Student: The target is a polyphenol oxidase from Desulfovibrionales, possibly just one domain: MALNGIEFAFPGISHVRCFFQSRLGGESTGAFMSSNISLDVGDNPKHVVYNRIRLQKELGIQSWCELKQVHDDTLVFDPPETPAGEPAKLEADGSATDKISKALVIKTADCQPILLAHKSGKYIAALHVGWRGNRIAFPVSGVRNFCKQYGIKPVDVLAVRGPSLGPAEAQFVNFEHEWGVEWADWFSRKTNTMNLWQLTKHQLHLAGLPEEQIFGLDLCTKTLEDEFYSYRRDKVTGRQAAVIWIEQEL

The starting nanobody, numbered straight along its chain, is: QVKLQESGGGLVQPGESLTLSCAVSVRFFIAYLMGWYRQAPGKQREMVASITHDGRANYLDSVKGRFTVSRDNTKNTVKLQMNSLKPEDTAIYYCNAIELYLADKPQYWGQGTQVTVSS

Modelled complex:
């Protein structure tokens, strides 16, 4: 069966799997219709457990590692696996691992999920980057700390940014307070919008990734309401998963 | 399986209009770059128009201003509105889809629909 989401493949490292979940194909109802995987948004926990287990089975993984995302710049290594019936407790906005079959998850409804892999296929990371994460340059510090932990170089890191709030929809009505003039190259005064996708690409490049190793799914979560949850569209809504793992070779 | 089926071809007089349609059977249509190509007898297949999921379109210079490509992401359809048709527009028109996020970016083609503009 076709999966209810979008698979991405980094060139040359097919054993690193990347998957961006859509909102389709689950048991959730109402505002959470239908494949919400978050226990922290007010959905029925039985539906969330079903949605988590179904997705894990469809991906061929036994479990995964979630974070209690707090919109900061903390990267943790080898986070604990999250039982399907429990919310994540470890506060962080990124995780990394060198373990085969250890799936890392970022939960989103507009924030940017950034999946990282070393070109060897041996080291992976996942970053949760909202606009506050961009403002504190988490794509830079996250890459730097990932590379320091494993003794690898940013020039050998590939990144993909998943579905998130697009440049036509990322409005900031108080740009001077929220950002400031040093961010003006990314701001359109005509529409009062920030190009968070290009800003993230810029920050990953500043961290040392070659531009040709920075990929993006240019899919706006707010505009694509049939496919994705969006907090900017609906204040009560679900979360989709972005998942990365190193698949075991047979 | 990705399947593309064109319709709307036919025989018309110069200056008239036609609308081509392509029905696309895929799960996540928004992950595809859609387009129209054409091939006249003895000539190479050429891109006529392409369109991203969010409506950004590109056109062959000779059709710009006369042809309009559009897509409906809820119905998984792509349309080519062809206005002010000329005899040189006579060709088989093919719907094309590119799966953007797989490494090899596979392409899929319809069977084609004939457009003939009488001289």
């Amino acid at each position: 069966m076709a999966l209810n989401g979008i698979e991405f493949a980094f060139p040359g490292i097919s054993h690193v799997r990347c998957f961006f979940q859509s909102r389709l194909g689950g048991e959730s109802t109402g505002a959470f219709m239908s494949s919400n995987i978050s226990l922290d948004v007010g959905d029925n926990p039985k539906h969330v457990v079903y949605n988590r287990i179904r997705l894990q089975k469809e991906l061929g993984i036994q479990s995964w590692c979630e974070l209690k995302q707090v919109h900061d710049d903390t990267l943790v290594f080898d986070p604990p696996e999250t039982p399907a019936g429990e919310p994540a407790k470890l506060e962080a906005d990124g995780s990394a691992t060198d373990k085969i079959s250890k799936a890392l998850v970022i939960k989103t409804a507009d924030c940017q999920p950034i999946l990282l892999a070393h070109k060897s296929g041996k080291y992976i990371a996942a970053l949760h980057v909202g606009w506050r994460g961009n403002r504190i340059a988490f794509p830079v510090s996250g890459v730097r700390n990932f590379c320091k932990q494993y003794g690898i170089k940013p020039v050998d890191v590939l990144a993909v940014r998943g579905p998130s709030l697009g440049p036509a929809e990322a409005q900031f009505v108080n740009f001077e307070h929220e950002w400031g003039v040093e961010w003006a190259d990314w701001f359109s005064r005509k529409t009062n919008t920030m190009n968070l996708w290009q800003l993230t690409k810029h920050q990953l490049h500043l961290a040392g990734l070659p531009e040709e190793q920075i990929f993006g799914l240019d899919l706006c979560t707010k505009t694509l309401e049939d496919e994705f949850y969006s907090y900017r569209r609906d204040k009560v809504t679900g979360r989709q998963a972005a998942v990365i793992w190193i698949e075991q070779e047979l | 399986q990705v399947k593309l089926q064109e319709s709307g071809g036919g025989l018309v007089q110069p200056g008239e209009s036609l609308t081509l349609s392509c029905a696309v059977s895929v799960r996540f249509f928004i992950a595809y770059l859609m387009g129209w190509y054409r091939q006249a007898p003895g000539k190479q297949r050429e891109m006529v128009a392409s369109i991203t999921h969010d409506g950004r379109a590109n056109y062959l210079d000779s059709v710009k201003g006369r042809f309009t490509v559009s897509r409906d992401n809820t119905k998984n359809t792509v349309k080519l509105q062809m206005n002010s048709l000329k005899p040189e527009d006579t060709a088989i028109y093919y719907c094309n889809a590119i799966e953007l996020y797989l490494a090899d970016k596979p392409q899929y083609w319809g069977q084609g629909t004939q457009v003939t503009v009488s001289s």

Where does it sit?

Tutor: All structures and binding outcomes here are computed, not measured. The site combines target strand residues, including I6, E7 and L217, with loop residues such as N4, L219 and E227. In the binder's CDR1, R27 hydrogen-bonds to A2 and N4, F28 rests against N4, G5, S22, L24 and E227, and I30 meets L219, L224 and E227. H53 in CDR2 hydrogen-bonds to the D218 backbone, and Y101 in CDR3 covers I6 and L217.

Student: Summarise what Y101K does to binding.

Tutor: Predicted binding is greatly reduced. The tyrosine lies on the target's hydrophobic I6 and L217, whereas the lysine mutant finds no reliable placement. A slim, charged chain is probably a poor substitute for the ring here. The starting design remains the running best.

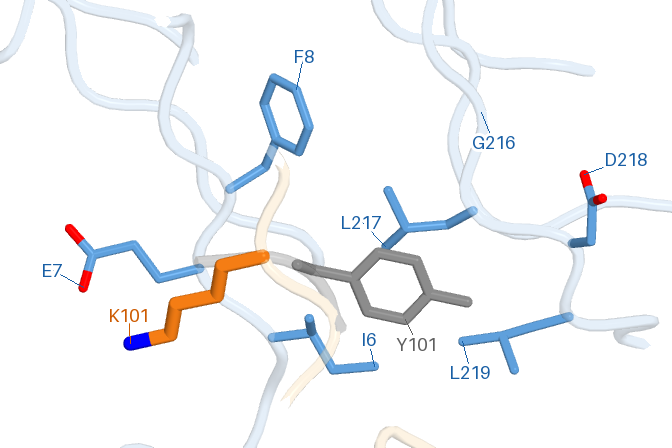
Y101K laid onto the earlier pose near target I6 and L217, with the old side chain gray, the new one orange and target residues blue. Each close-up shows one of several predicted models, with close polar atoms joined by dashes; a bond that most other predictions lack is treated as absent in the text.

Student: What is the outcome of F28W with Y101T?

Tutor: Complex formation is predicted to be strongly disfavoured, and the binder's position becomes uncertain. Tryptophan may crowd F28's place beside the target's G5, S22 and L24, and threonine may be too short to cover I6 and L217. Either could be responsible, and neither is kept.

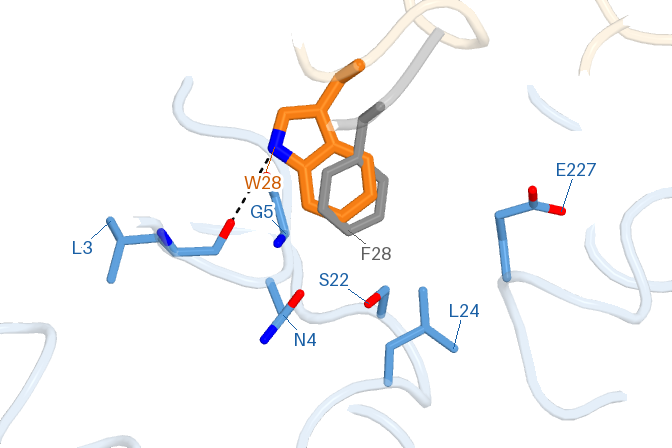
F28W beside target N4, G5, S22, L24 and E227.

Student: Do A31V and E99R together improve or worsen binding?

Tutor: They improve predicted binding greatly. In CDR1, A31 only grazes the target's I6, while the larger valine settles against it, though Y101 gives up its own I6 contact. In CDR3, E99 has no lasting partner, while arginine hydrogen-bonds to the target's E7 backbone. This mutant cannot tell us which change matters more. Both enter the running best.

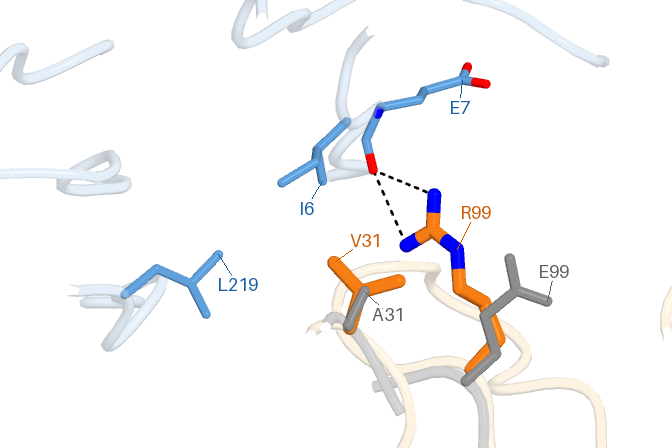
A31V and E99R with target I6, E7 and L219.

Student: Is the R27Y mutant expected to keep, gain or lose binding?

Tutor: It is predicted to keep it, about level with the running best. Tyrosine preserves the hydrogen bond to the target's N4 and also leans on A2 and N4. In this pose, arginine's charge seems dispensable. With no clear gain, R27 stays.

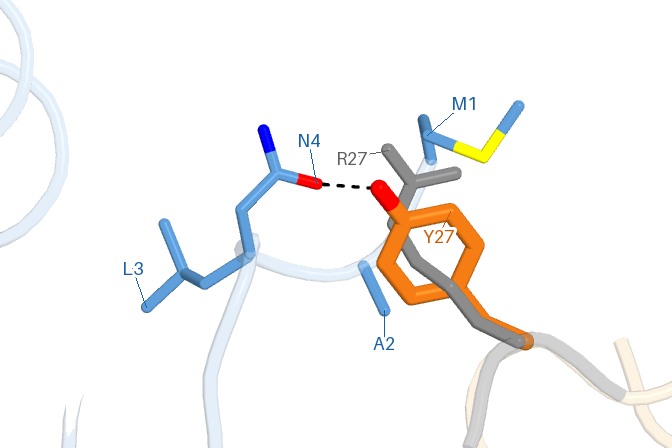
R27Y near target A2, L3 and N4.

Student: With F28N and I30P, would the binder hold on more firmly?

Tutor: No, far less firmly in the prediction, with no dependable pose. Asparagine removes the ring lying against the target's G5 and L24. Proline replaces the side chain meeting L219 and L224, and it restricts the backbone. Lost hydrophobic contact or a distorted CDR1 could explain it, so both changes are dropped.

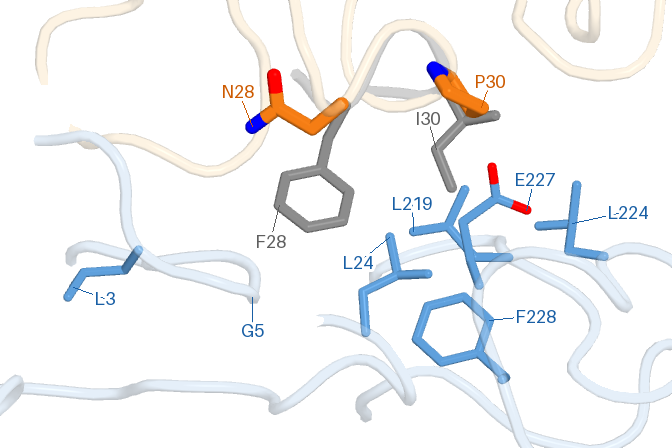
F28N and I30P laid onto the earlier pose near target G5, L24, L219 and L224.

Student: What does R99E do to affinity?

Tutor: It leaves predicted affinity about the same. The hydrogen bond to the target's E7 backbone disappears and the binder shifts: R27 reaches S22 and forms a salt bridge with E227, while F28 leaves N4, G5 and S22. This mutant is simply the starting design plus A31V, so valine appears sufficient for the earlier gain. The running best still keeps R99.

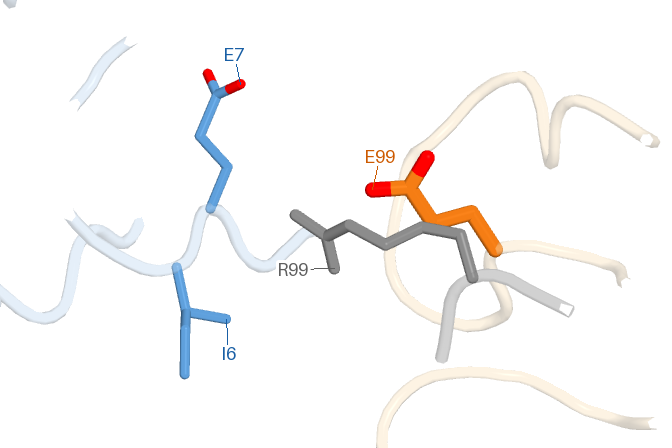
R99E near target I6 and E7.

Student: Summarise the effect of H53Y with Y101R.

Tutor: Predicted binding is reduced. H53 touches the target's L219 and L224 and bonds to the D218 backbone; tyrosine instead lies against D218 and bonds to the G216 backbone. Arginine at 101 trades L217 for F8 and F215, retaining the backbone-to-backbone hydrogen bond that Y101 makes with A9. The binder shifts too, again pairing R27 with E227. The cost cannot be assigned to either change, and neither is kept.

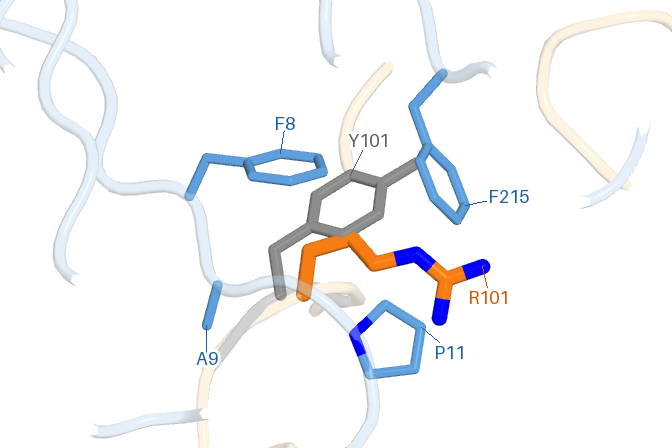
Y101R near target F8, A9 and F215, with the old binder laid onto the new pose.

Student: How do R27E and L102K affect complex formation?

Tutor: It is predicted to be strongly disfavoured. Glutamate at 27 loses the hydrogen bond to the target's N4 and merely touches A2. In CDR3, L102 rests against the target's E7, but lysine makes no persistent contact, despite its opposite charge. Both losses may contribute, and the running best stands.

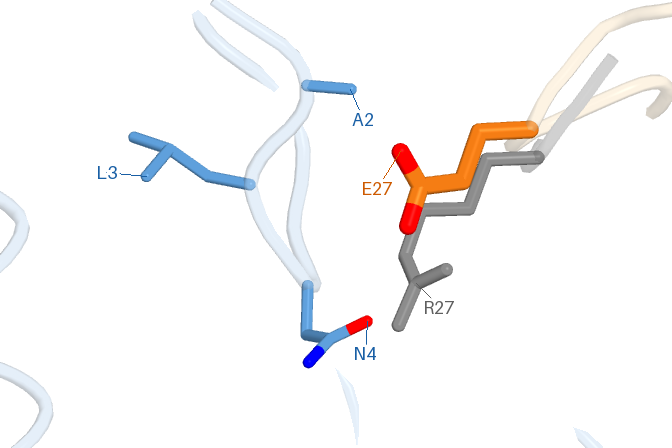
R27E near target A2, L3 and N4.

Student: Does H53Y alone improve or worsen binding?

Tutor: It worsens predicted binding. Tyrosine retains histidine's bond to the target's D218 backbone and its contacts with L219 and L224, so the local contacts offer no explanation, although L102 does lose E7. This change could account for the decline in its pairing with Y101R. H53 stays.

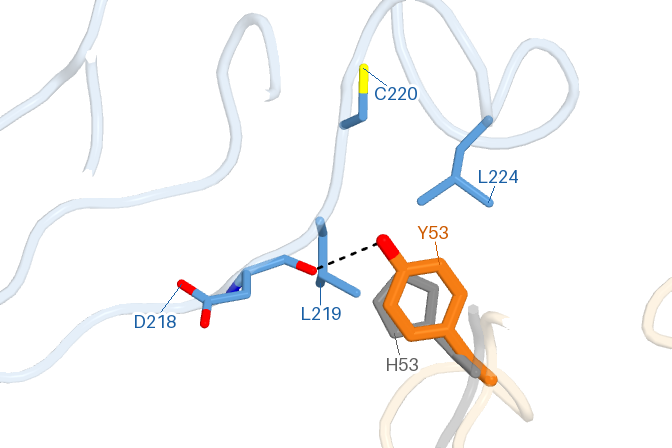
H53Y with target D218, L219 and L224.

Student: Should the L33I mutant keep, gain or lose binding?

Tutor: It is predicted to gain binding. Neither side chain at this CDR1 position steadily touches the target, so the effect is presumably indirect, perhaps through isoleucine's branching altering the loop. The binder shifts: R27 adds a hydrogen bond to the target's S22 and a salt bridge with E227, and F28 exchanges N4, G5 and S22 for I6. Similar shifts appear in earlier mutants without a gain, so those contacts are not the whole explanation. I33 joins the running best.

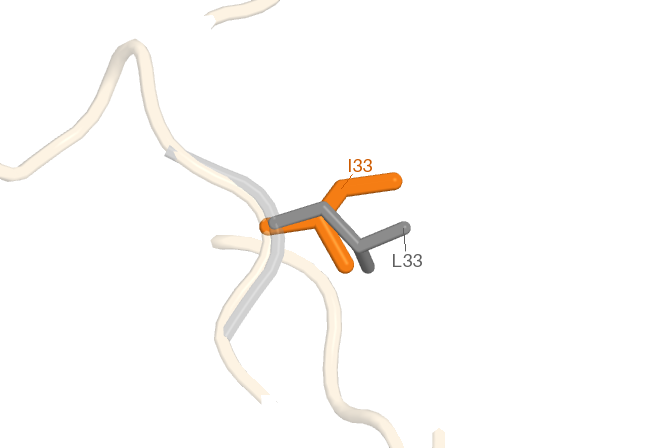
L33I, with the old binder laid onto the new pose and no target residue close enough to draw.

Student: Would R27Y with I30S give a firmer hold?

Tutor: No, the predicted hold is far weaker, and no trustworthy pose emerges. R27 now engages the target's N4, S22 and E227, and tyrosine cannot form that salt bridge. Small, polar serine replaces an isoleucine lying on L217 and L219. The earlier tolerance of R27Y points toward I30S, but it comes from a different pose, so the blame is uncertain. Neither is kept.

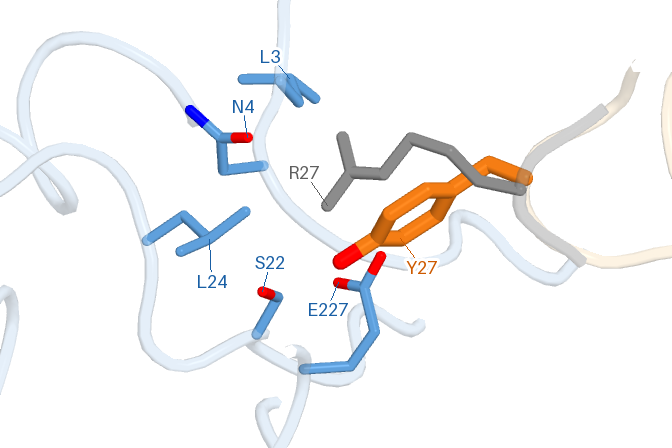
R27Y laid onto the earlier pose near target N4, S22 and E227.

Student: What do V31W and Y101I do to affinity?

Tutor: They reduce predicted affinity sharply, leaving the binder without a settled position. V31 now only brushes the target's I6 and L217, yet tryptophan may be too bulky there. Y101 lies against F8, F215 and L217, and isoleucine, though hydrophobic, lacks its broad aromatic face. The effects cannot be separated, and both changes are dropped.

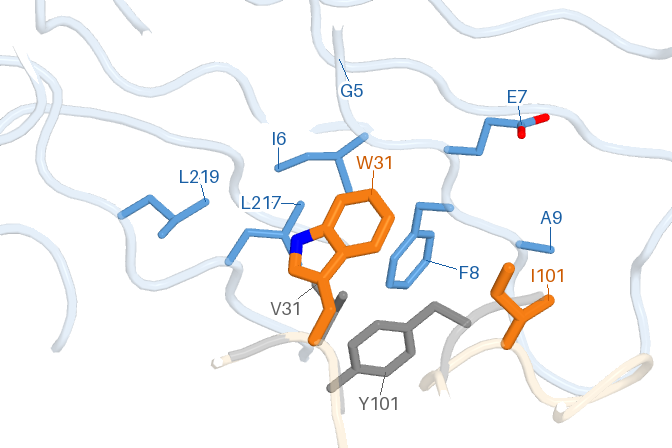
V31W and Y101I laid onto the earlier pose near target I6, F8, A9 and L217.

Student: Summarise the consequence of L102V.

Tutor: Predicted binding is essentially unaltered. Leucine rests on the target's E7 and the shorter valine hardly reaches it, suggesting that close contact there adds little. L102 stays.

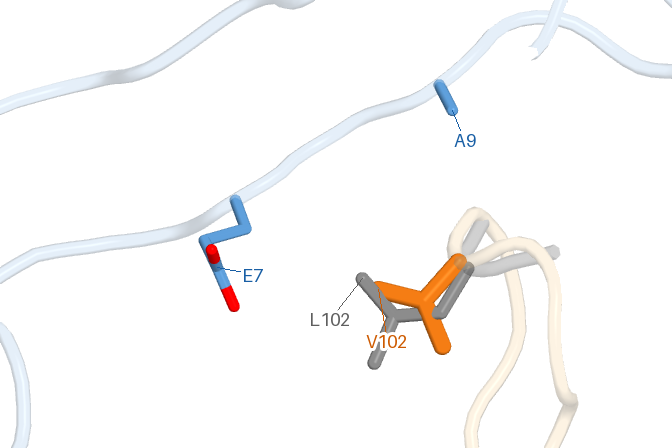
L102V near target E7 and A9.

Student: What happens to complex formation with R27L and L102G?

Tutor: It is predicted to be strongly disfavoured. Leucine at 27 gives up the polar links to the target's N4, S22 and E227 and touches only A2, while glycine at 102 just skims E7 and A9. The binder shifts, with F28 leaving L219 and F228 and I30 leaving L217. Losing arginine's network is a plausible cause, but glycine may also loosen CDR3. Neither is kept.

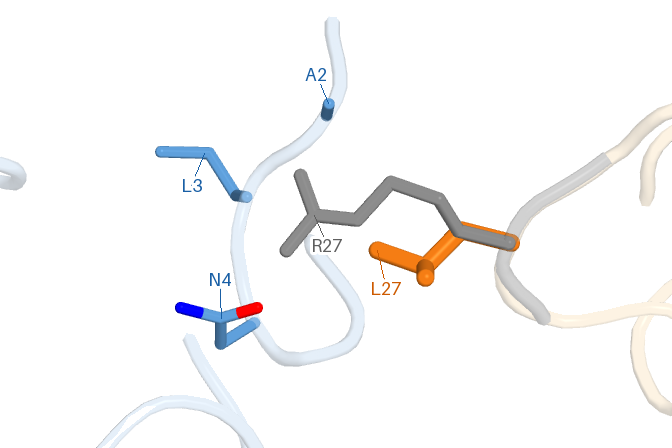
R27L near target A2, L3 and N4, with the old binder laid onto the new pose.

Student: Which design is best overall?

Tutor: The one carrying A31V, L33I and E99R, with a confidently modelled interface and far better predicted binding than the start: QVKLQESGGGLVQPGESLTLSCAVSVRFFIVYIMGWYRQAPGKQREMVASITHDGRANYLDSVKGRFTVSRDNTKNTVKLQMNSLKPEDTAIYYCNAIRLYLADKPQYWGQGTQVTVSS

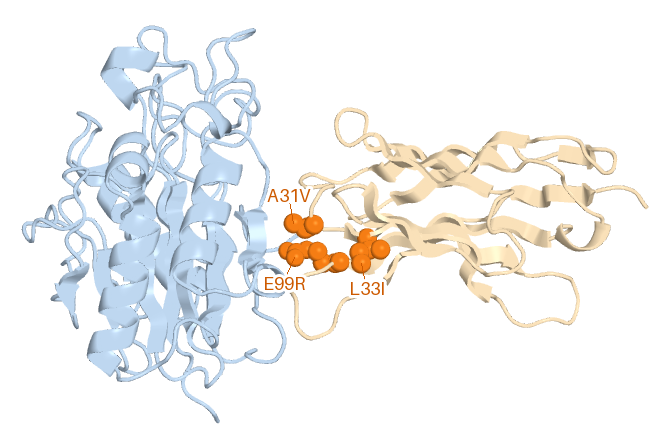
The final complex, with the target pale blue, the binder pale orange and the changed side chains as orange spheres.

Student: So what does this target want from a binder?

Tutor: The predictions favor hydrophobic cover for its I6, F8, F215, L217, L219 and F228, supplied by the binder's aromatic F28 and Y101 and aliphatic I30. Beside that patch, they favor a hydrogen-bonding side chain at 27, where arginine reaches the target's N4, S22 and E227. They prefer valine to alanine at 31, isoleucine to leucine at 33, and histidine to tyrosine at 53. There is latitude at 99 (arginine or glutamate) and 102 (leucine or valine).

They argue against Y101K and H53Y individually. With less certainty, because the changes come in pairs, they also discourage replacing F28 or I30, putting tryptophan at 31, shrinking Y101, or removing the hydrogen-bond donor at 27.